# Side-chain choices for a minibinder against a Desulfurella HAD family hydrolase

The binder covers a surface of this Desulfurella HAD family hydrolase that is made of an exposed strand, the loops around its end and a neighbouring helix. It is a 74-residue minibinder, and it meets that surface mainly with two helices.

Target sequence: MEIEIFGMGSVSFKRIILDFNGTLAVSGVLKEGIKNILEKLSKEFEIHVVTGDTFSSAKEQLKDLDVKTVIAPLINQTAFKLDYAKSIGLSNLVAIGNGKNDSLMLKHAHLGICVIGQEGASIEAIQNSDIVVCDIISALELFVYPKRLVATLRT

Starting binder: NDLAGEPPIPEAKFEEFLDLYQDFMEAGNKLAYEAQRLFGPDSAIAKETVRRVSEGQQRAFKAFFRANRLREPQ

Backbone model:
Amino acid sequence: MEIEIFGMGSVSFKRIILDFNGTLAVSGVLKEGIKNILEKLSKEFEIHVVTGDTFSSAKEQLKDLDVKTVIAPLINQTAFKLDYAKSIGLSNLVAIGNGKNDSLMLKHAHLGICVIGQEGASIEAIQNSDIVVCDIISALELFVYPKRLVATLRT
Amino acid sequence: NDLAGEPPIPEAKFEEFLDLYQDFMEAGNKLAYEAQRLFGPDSAIAKETVRRVSEGQQRAFKAFFRANRLREPQ
């Protein structure tokens, strides 16, 4: 995706990194409608989902999608999520999350989006993001309807 | 640069390595989690297990990080 944003110039997004718990899922269960929009987005974006899931629940729920699921360690998830984001490249990266352990990846991605959903969002995640939305589908739709993204970020 | 001159990794080989890496990470998380449940999170055994698993996961991630940077262009 390549777009022109007044005040930012020409920007290009190629990869999306998503937190699973509290962002894509509520109480460990993938929210309705997520599979359909991720399937659509996977045609243009390389999609990565980071989960602290100990029992492969996220991997199983996402198994039929063209996404890369990554298991985070039990501890130090904040640093891990940033280091993983660096390993796939911070340029052209969109990061979407809600938690304190997403705060560094949200800050260092090319575009950080905080979702305030049913599990809430940390103040650090909000402060480190470029955009805040109250619905994960609406956040993902910014990349289906790029005029919404331009209107949000333009000066 | 410790990656200078390394050949690109074909996507199919990278995807297989990613699957194996995820299995390793998941097994480490399970061991650390079960040690805390079985022995209590403040026990010496649970603390040592968490520390050793975390160290192993960090080292394995460094290898994965290098492999990820060497992927063929998508």

All structures and binding effects here are computed, so experiments might show something different.

At the start, binder helix 1 runs along the target from K68 to L74. Helix 2 reaches from target P73 and I75 to the helix carrying F80, Y84 and S87. Every mutation is in the binder, and each variant is made from and compared with the working design, meaning the best one so far.

## N68H

With N68H, the modelled interaction gets weaker. Binder N68, near the end of helix 2, rests against target S87 and hydrogen-bonds to it. The histidine cannot be placed reliably, so its contacts are unknown, though one possibility is that the ring is too bulky for this spot. The starting sequence remains the working design.

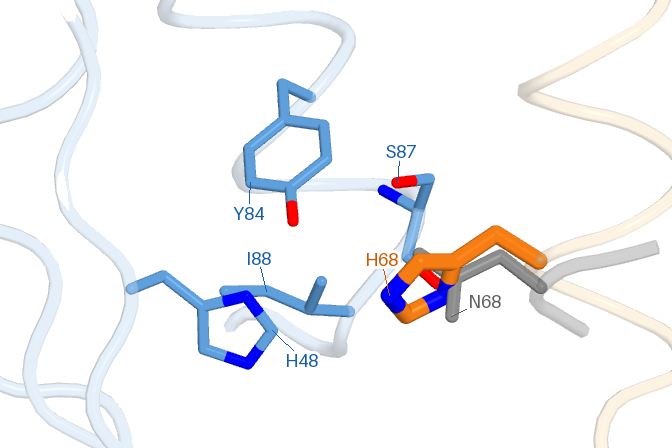
N68H with target H48, Y84, S87 and I88; close-ups show the old side chain in gray, the new one in orange and target residues in blue. Only one of the repeated predictions is pictured each time, with dashes for its possible hydrogen bonds; the text follows the consensus of the predictions, so the two can differ.

## Q22N

The Q22N variant is predicted to bind far more tightly. In helix 1, Q22 lies against target V70 and I71 and hydrogen-bonds to the I71 backbone. Asparagine keeps all of that, touches target F55 and adds a hydrogen bond to the backbone of target T69.

An exposed strand offers backbone polar groups in a fixed geometry, so reach matters. The same amide on a side chain one methylene shorter appears to line up with them better. Q22N is carried forward.

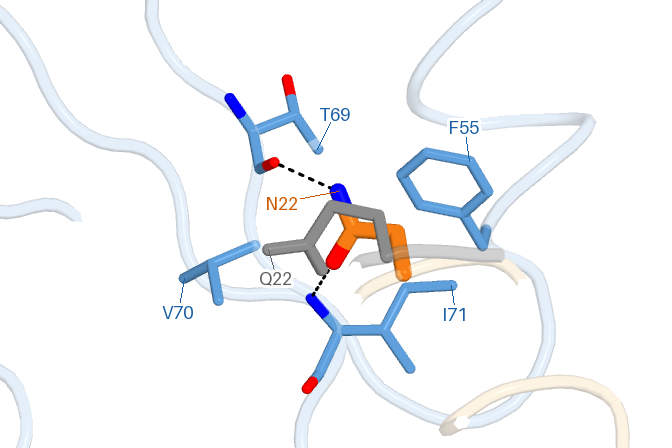
Q22N beside target F55, T69, V70 and I71.

## F14Y and F61A

Together, F14Y and F61A strengthen the modelled interaction. In helix 1, Y14 leans on target K68 just as the phenylalanine does. In helix 2, F61 contacts target F80, D83 and Y84, whereas alanine reaches only F80.

Contacts also shift elsewhere. Binder Y21 gains a hydrogen bond to the target I71 backbone, binder V50 meets target L74, and binder F65 trades target K86 for F80. Removing a large ring may let the helices settle better, but neither mutation is tested alone, so neither can take the credit. Both join the working design.

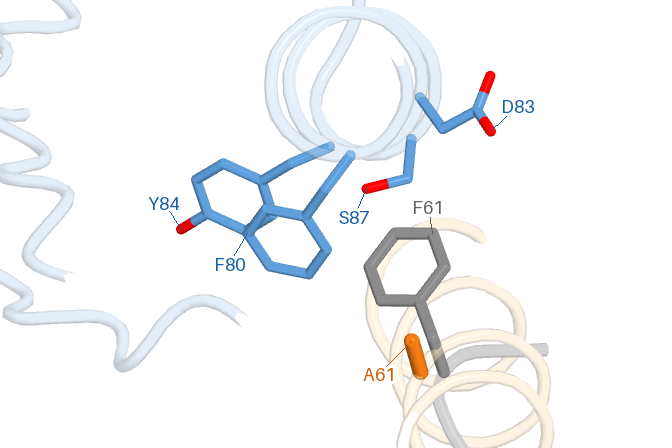
F61A facing target F80, D83, Y84 and S87.

## N29I and Q57K

Predicted binding is much weaker with N29I and Q57K. N29 in helix 1 touches target T54 and L74 and hydrogen-bonds to the backbone of A72 and L74. Q57 in helix 2 sits against target P73 and also bonds to the L74 backbone.

Isoleucine has no polar side-chain group and keeps only the L74 packing, while lysine merely grazes P73 and L74. Binder V50 and S54 also lose target L74 and I75, respectively. The hold on this loop seems to loosen as a whole, and either mutation could be responsible. Neither is kept.

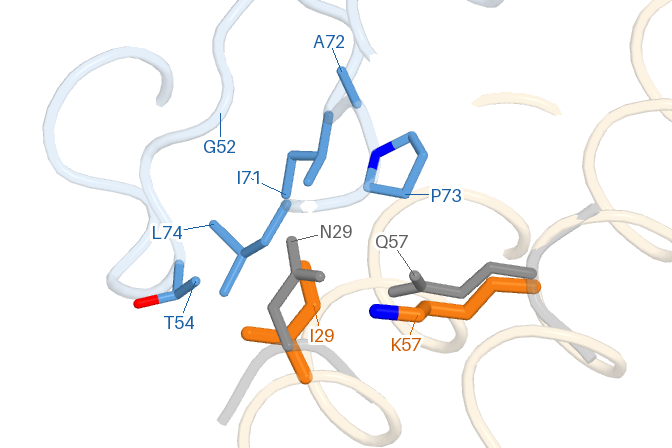
N29I and Q57K around target G52, T54, I71, A72, P73 and L74.

## F64L

F64L gives a stronger modelled interaction. The phenylalanine in helix 2 touches target V70 and Y84, and leucine retains only Y84. Binder E11 also ends up near the like-charged target E46.

Those contacts do not explain the gain. Leucine suits helices well and may fit beside Y84 with less strain than a rigid ring. The working design now carries F14Y, Q22N, F61A and F64L.

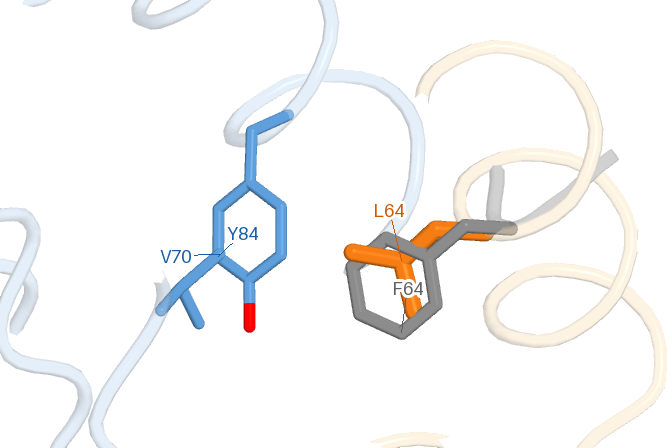
F64L next to target V70 and Y84.

## V53A

V53A leaves predicted binding about the same. The valine in helix 2 has no consistent target partner, and alanine only brushes target L74. Binder Q57 picks up a contact with L74 without evident benefit. This looks like a position at the rim of the interface, and the working design keeps valine.

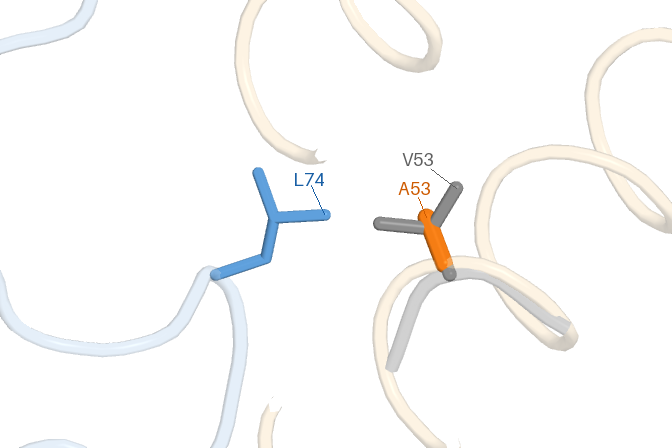
V53A near target L74.

## E26S and F65V

Combining E26S with F65V makes little difference to the modelled interaction. E26 in helix 1 lies against target S56 and hydrogen-bonds to its side chain and backbone, while serine keeps just the side-chain bond. F65 in helix 2 spans target F80, D83, Y84 and S87, but valine reaches only D83 and S87.

Binder Q58 gains target P73, and binder N68 loses target I88. The lost contacts may be worth little, or the changes may offset one another. The pair is not adopted.

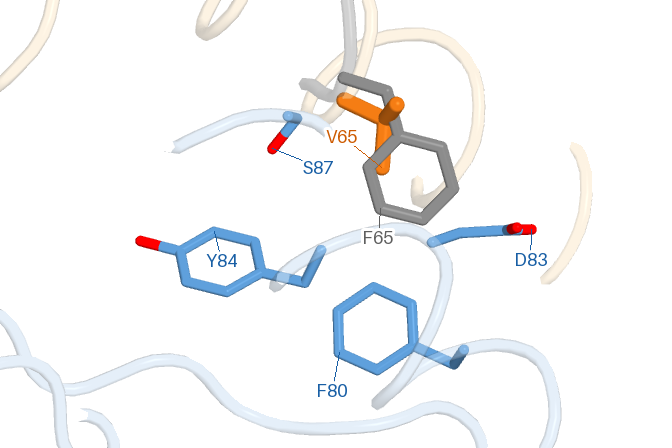
F65V opposite target F80, D83, Y84 and S87.

## Y14D

With Y14D, the design is predicted to bind more weakly. The tyrosine ring lies against target K68, which aspartate hardly reaches. Binder E11 is no longer close to target E46, but that does not make up the difference.

An acid beside a lysine sounds attractive, yet much of a lysine side chain is hydrocarbon. A ring can cover that stretch, whereas the short aspartate probably gives up the packing without a salt bridge in return. Y14 stays.

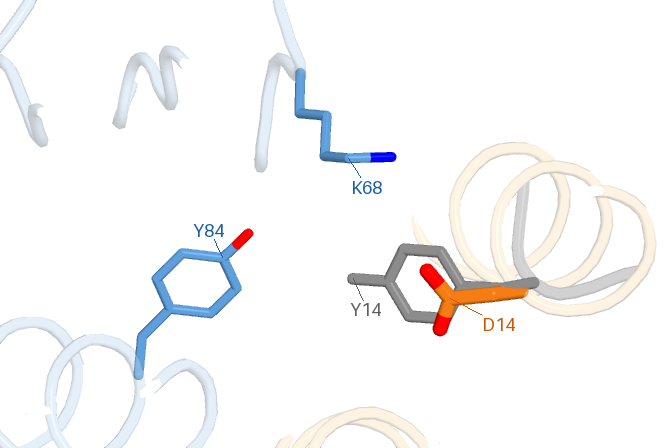
Y14D with target K68 and Y84.

## N29A and F65Y

The modelled interaction holds steady with N29A and F65Y. In the current working design, binder N29 touches target T54 and L74 but no longer shows its earlier backbone hydrogen bonds, and alanine preserves that packing. Binder Y65 covers the same target residues as F65, so its hydroxyl seems to add little. The working design is unchanged.

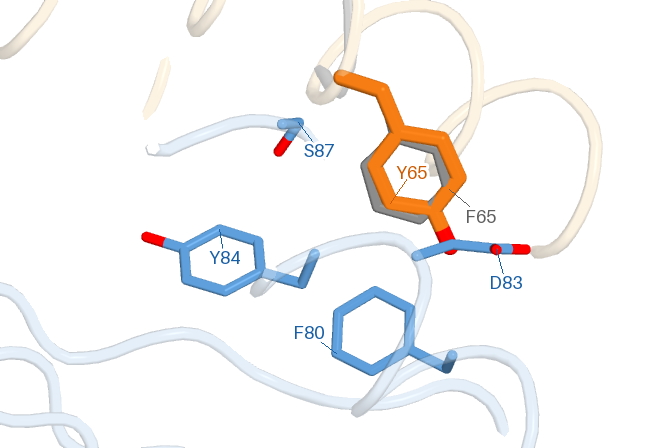
F65Y against target F80, D83, Y84 and S87.

## L3D

L3D has no appreciable effect on predicted binding. Position 3 is in the binder's N-terminal loop, where neither residue makes lasting contact with the target. That is probably why even a switch from hydrophobic to charged is tolerated. L3 is retained.

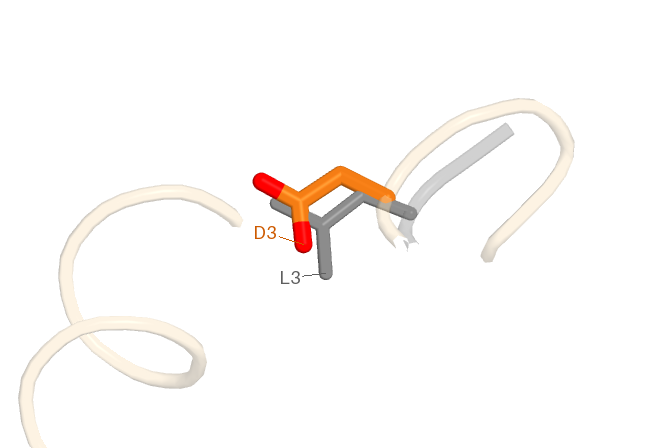
L3D, with no target residue close enough to be drawn.

## E11Q and E15S

A variant carrying E11Q and E15S is expected to bind about as tightly as the working design. Both helix 1 glutamates form salt bridges with target K68. Glutamine substitutes a hydrogen bond, and serine makes no stable contact.

Binder R71 meanwhile moves away from target K68, touches target I88 and bonds to its backbone, but approaches the like-charged target R15. Exposed salt bridges compete with water and may contribute little here, or the R71 shift may compensate. Both glutamates stay.

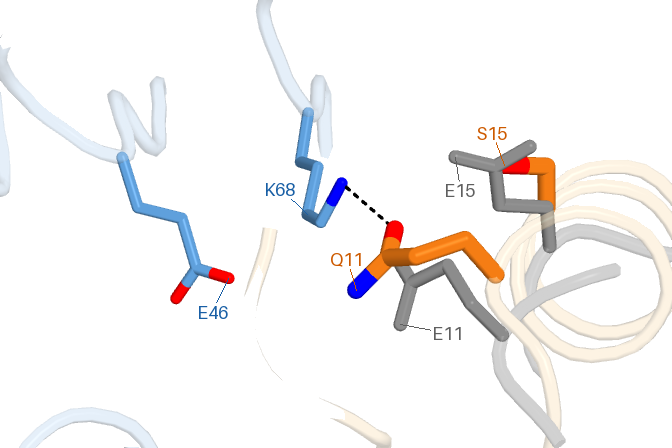
E11Q and E15S near target E46 and K68.

## V53R

Predicted affinity is essentially unchanged by V53R. Unlike valine, the long arginine reaches target L74, and binder Q58 gains a contact with target P73. Since alanine is also neutral here, position 53 appears tolerant of both size and charge. Arginine is not carried forward.

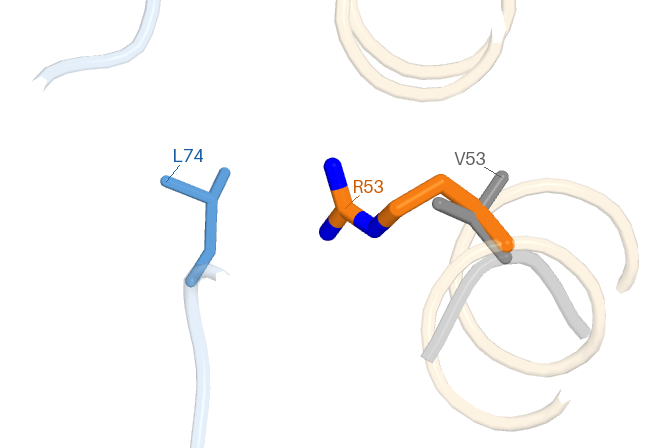
V53R alongside target L74.

## N29S

N29S neither strengthens nor weakens the modelled interaction noticeably. Serine keeps the contact with target T54 and loses the one with L74.

Along with the alanine variant, this suggests that the working design does not need an amide at position 29. The earlier large loss might therefore reflect isoleucine's branched bulk, Q57K or both, although it arose in a slightly different background. N29 remains.

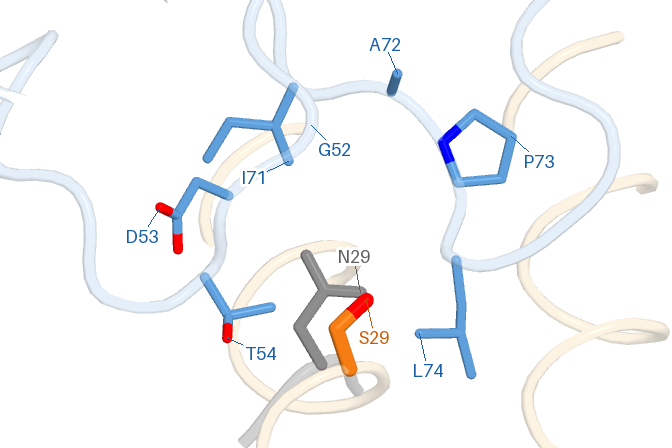
N29S among target G52, D53, T54, I71, A72, P73 and L74.

## E11M

The E11M variant comes out about level in predicted binding. Methionine replaces the salt bridge to target K68 with packing and removes the like-charge pairing with target E46.

Elsewhere, binder E15 settles against K68 but nears target D66, binder R71 moves away from K68, and binder R69 forms a backbone-to-backbone hydrogen bond with target S87. Gains and losses plausibly cancel, and the working design keeps E11.

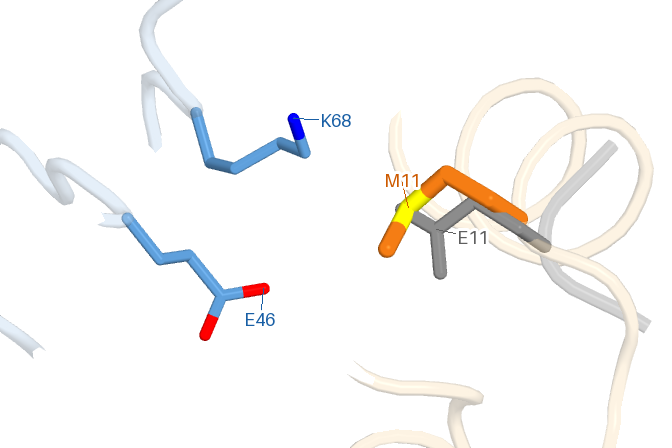
E11M with target E46 and K68.

## N68A

Little happens to the modelled interaction with N68A. Alanine still touches target S87, but loses the hydrogen bond to it and the contact with target I88. Binder Y14 gains a hydrogen bond to target Y84, binder E15 lies against target K68, and the binder R69 backbone bonds to that of S87.

The asparagine's hydrogen bond thus looks replaceable, which makes size or shape the likelier problem with histidine. N68 is kept.

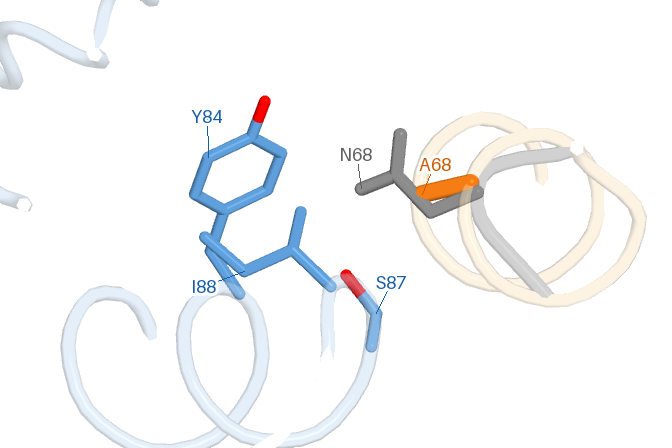
N68A beside target Y84, S87 and I88.

## D23N and R69E

D23N plus R69E leaves computed binding roughly where it is. Position 23 in helix 1 only skims target K59, whether acid or amide. Position 69 in helix 2 touches target S87 with either charge. Neither starting residue forms a salt bridge with the target, which may explain the tolerance. Neither mutation is taken up.

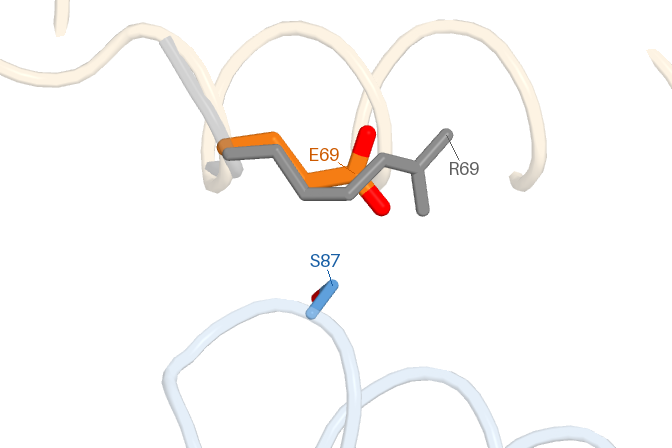
R69E next to target S87.

## A61Y and R71N

The modelled interaction gets weaker when A61Y is paired with R71N. Tyrosine keeps the contact with target F80 and adds P73. In the binder's C-terminal loop, asparagine loses the salt bridge from R71 to target E46 and makes only a glancing contact with target K68. The like-charge pairings of binder R71 with K68 and binder E11 with E46 also disappear.

The lost salt bridge could be the cost, as could crowding from a ring at position 61, and this variant cannot separate them. A61 and R71 stay.

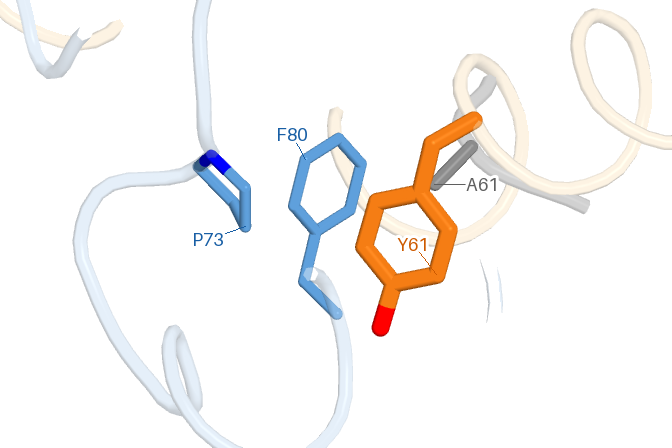
A61Y facing target P73 and F80.

## F65M

F65M is predicted to bind about as well as the working design. Methionine covers the same target F80, D83, Y84 and S87 as phenylalanine. A flexible hydrophobic chain apparently serves as well as a ring on this helix face, and F65 is left in place.

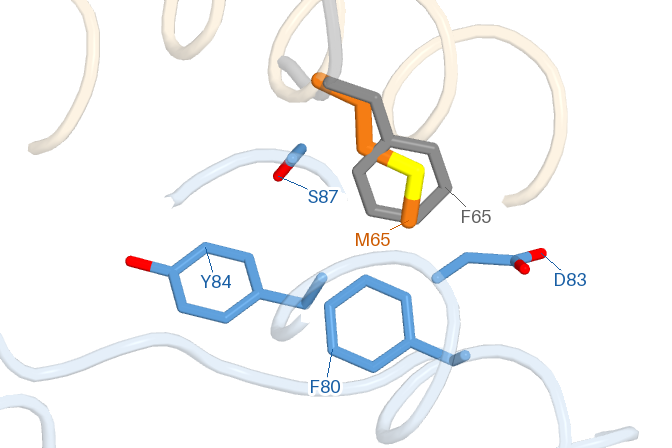
F65M against target F80, D83, Y84 and S87.

## The resulting design and what the predictions favor

The best design overall carries F14Y, Q22N, F61A and F64L. It is predicted to bind far more tightly than the start, and its interface is modelled with confidence.

Final binder: NDLAGEPPIPEAKYEEFLDLYNDFMEAGNKLAYEAQRLFGPDSAIAKETVRRVSEGQQRAAKALFRANRLREPQ

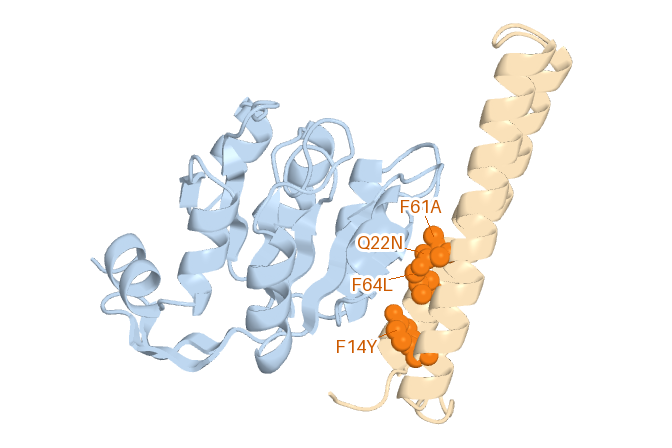
The whole final complex, with the target in pale blue, the binder in pale orange and the side chains that differ from the start as orange spheres.

Along the target strand, the predictions favor polar groups that meet the backbone at a suitable distance. The clearest case is asparagine at binder position 22, bonding to target T69 and I71, with binder Y21 also bonding to I71. Target K68 appears to want packing from a ring at binder position 14, while the salt bridges from positions 11 and 15 look replaceable.

Against the target helix, the predictions favor modest hydrophobic side chains: leucine at binder position 64 and, on evidence from paired mutations only, alanine at 61. Binder Q57 at the target's P73–L74 loop and binder R71 opposite target E46 are prudent to keep, with the same caveat. Binder L18 and M25 supply further packing, but are never varied.

Binder positions 3, 23, 53 and 69 tolerate the substitutions tried, 65 accepts several largely hydrophobic residues, and 29 accepts small ones. The predictions argue against aspartate at 14, histidine at 68, and the combinations N29I with Q57K and A61Y with R71N.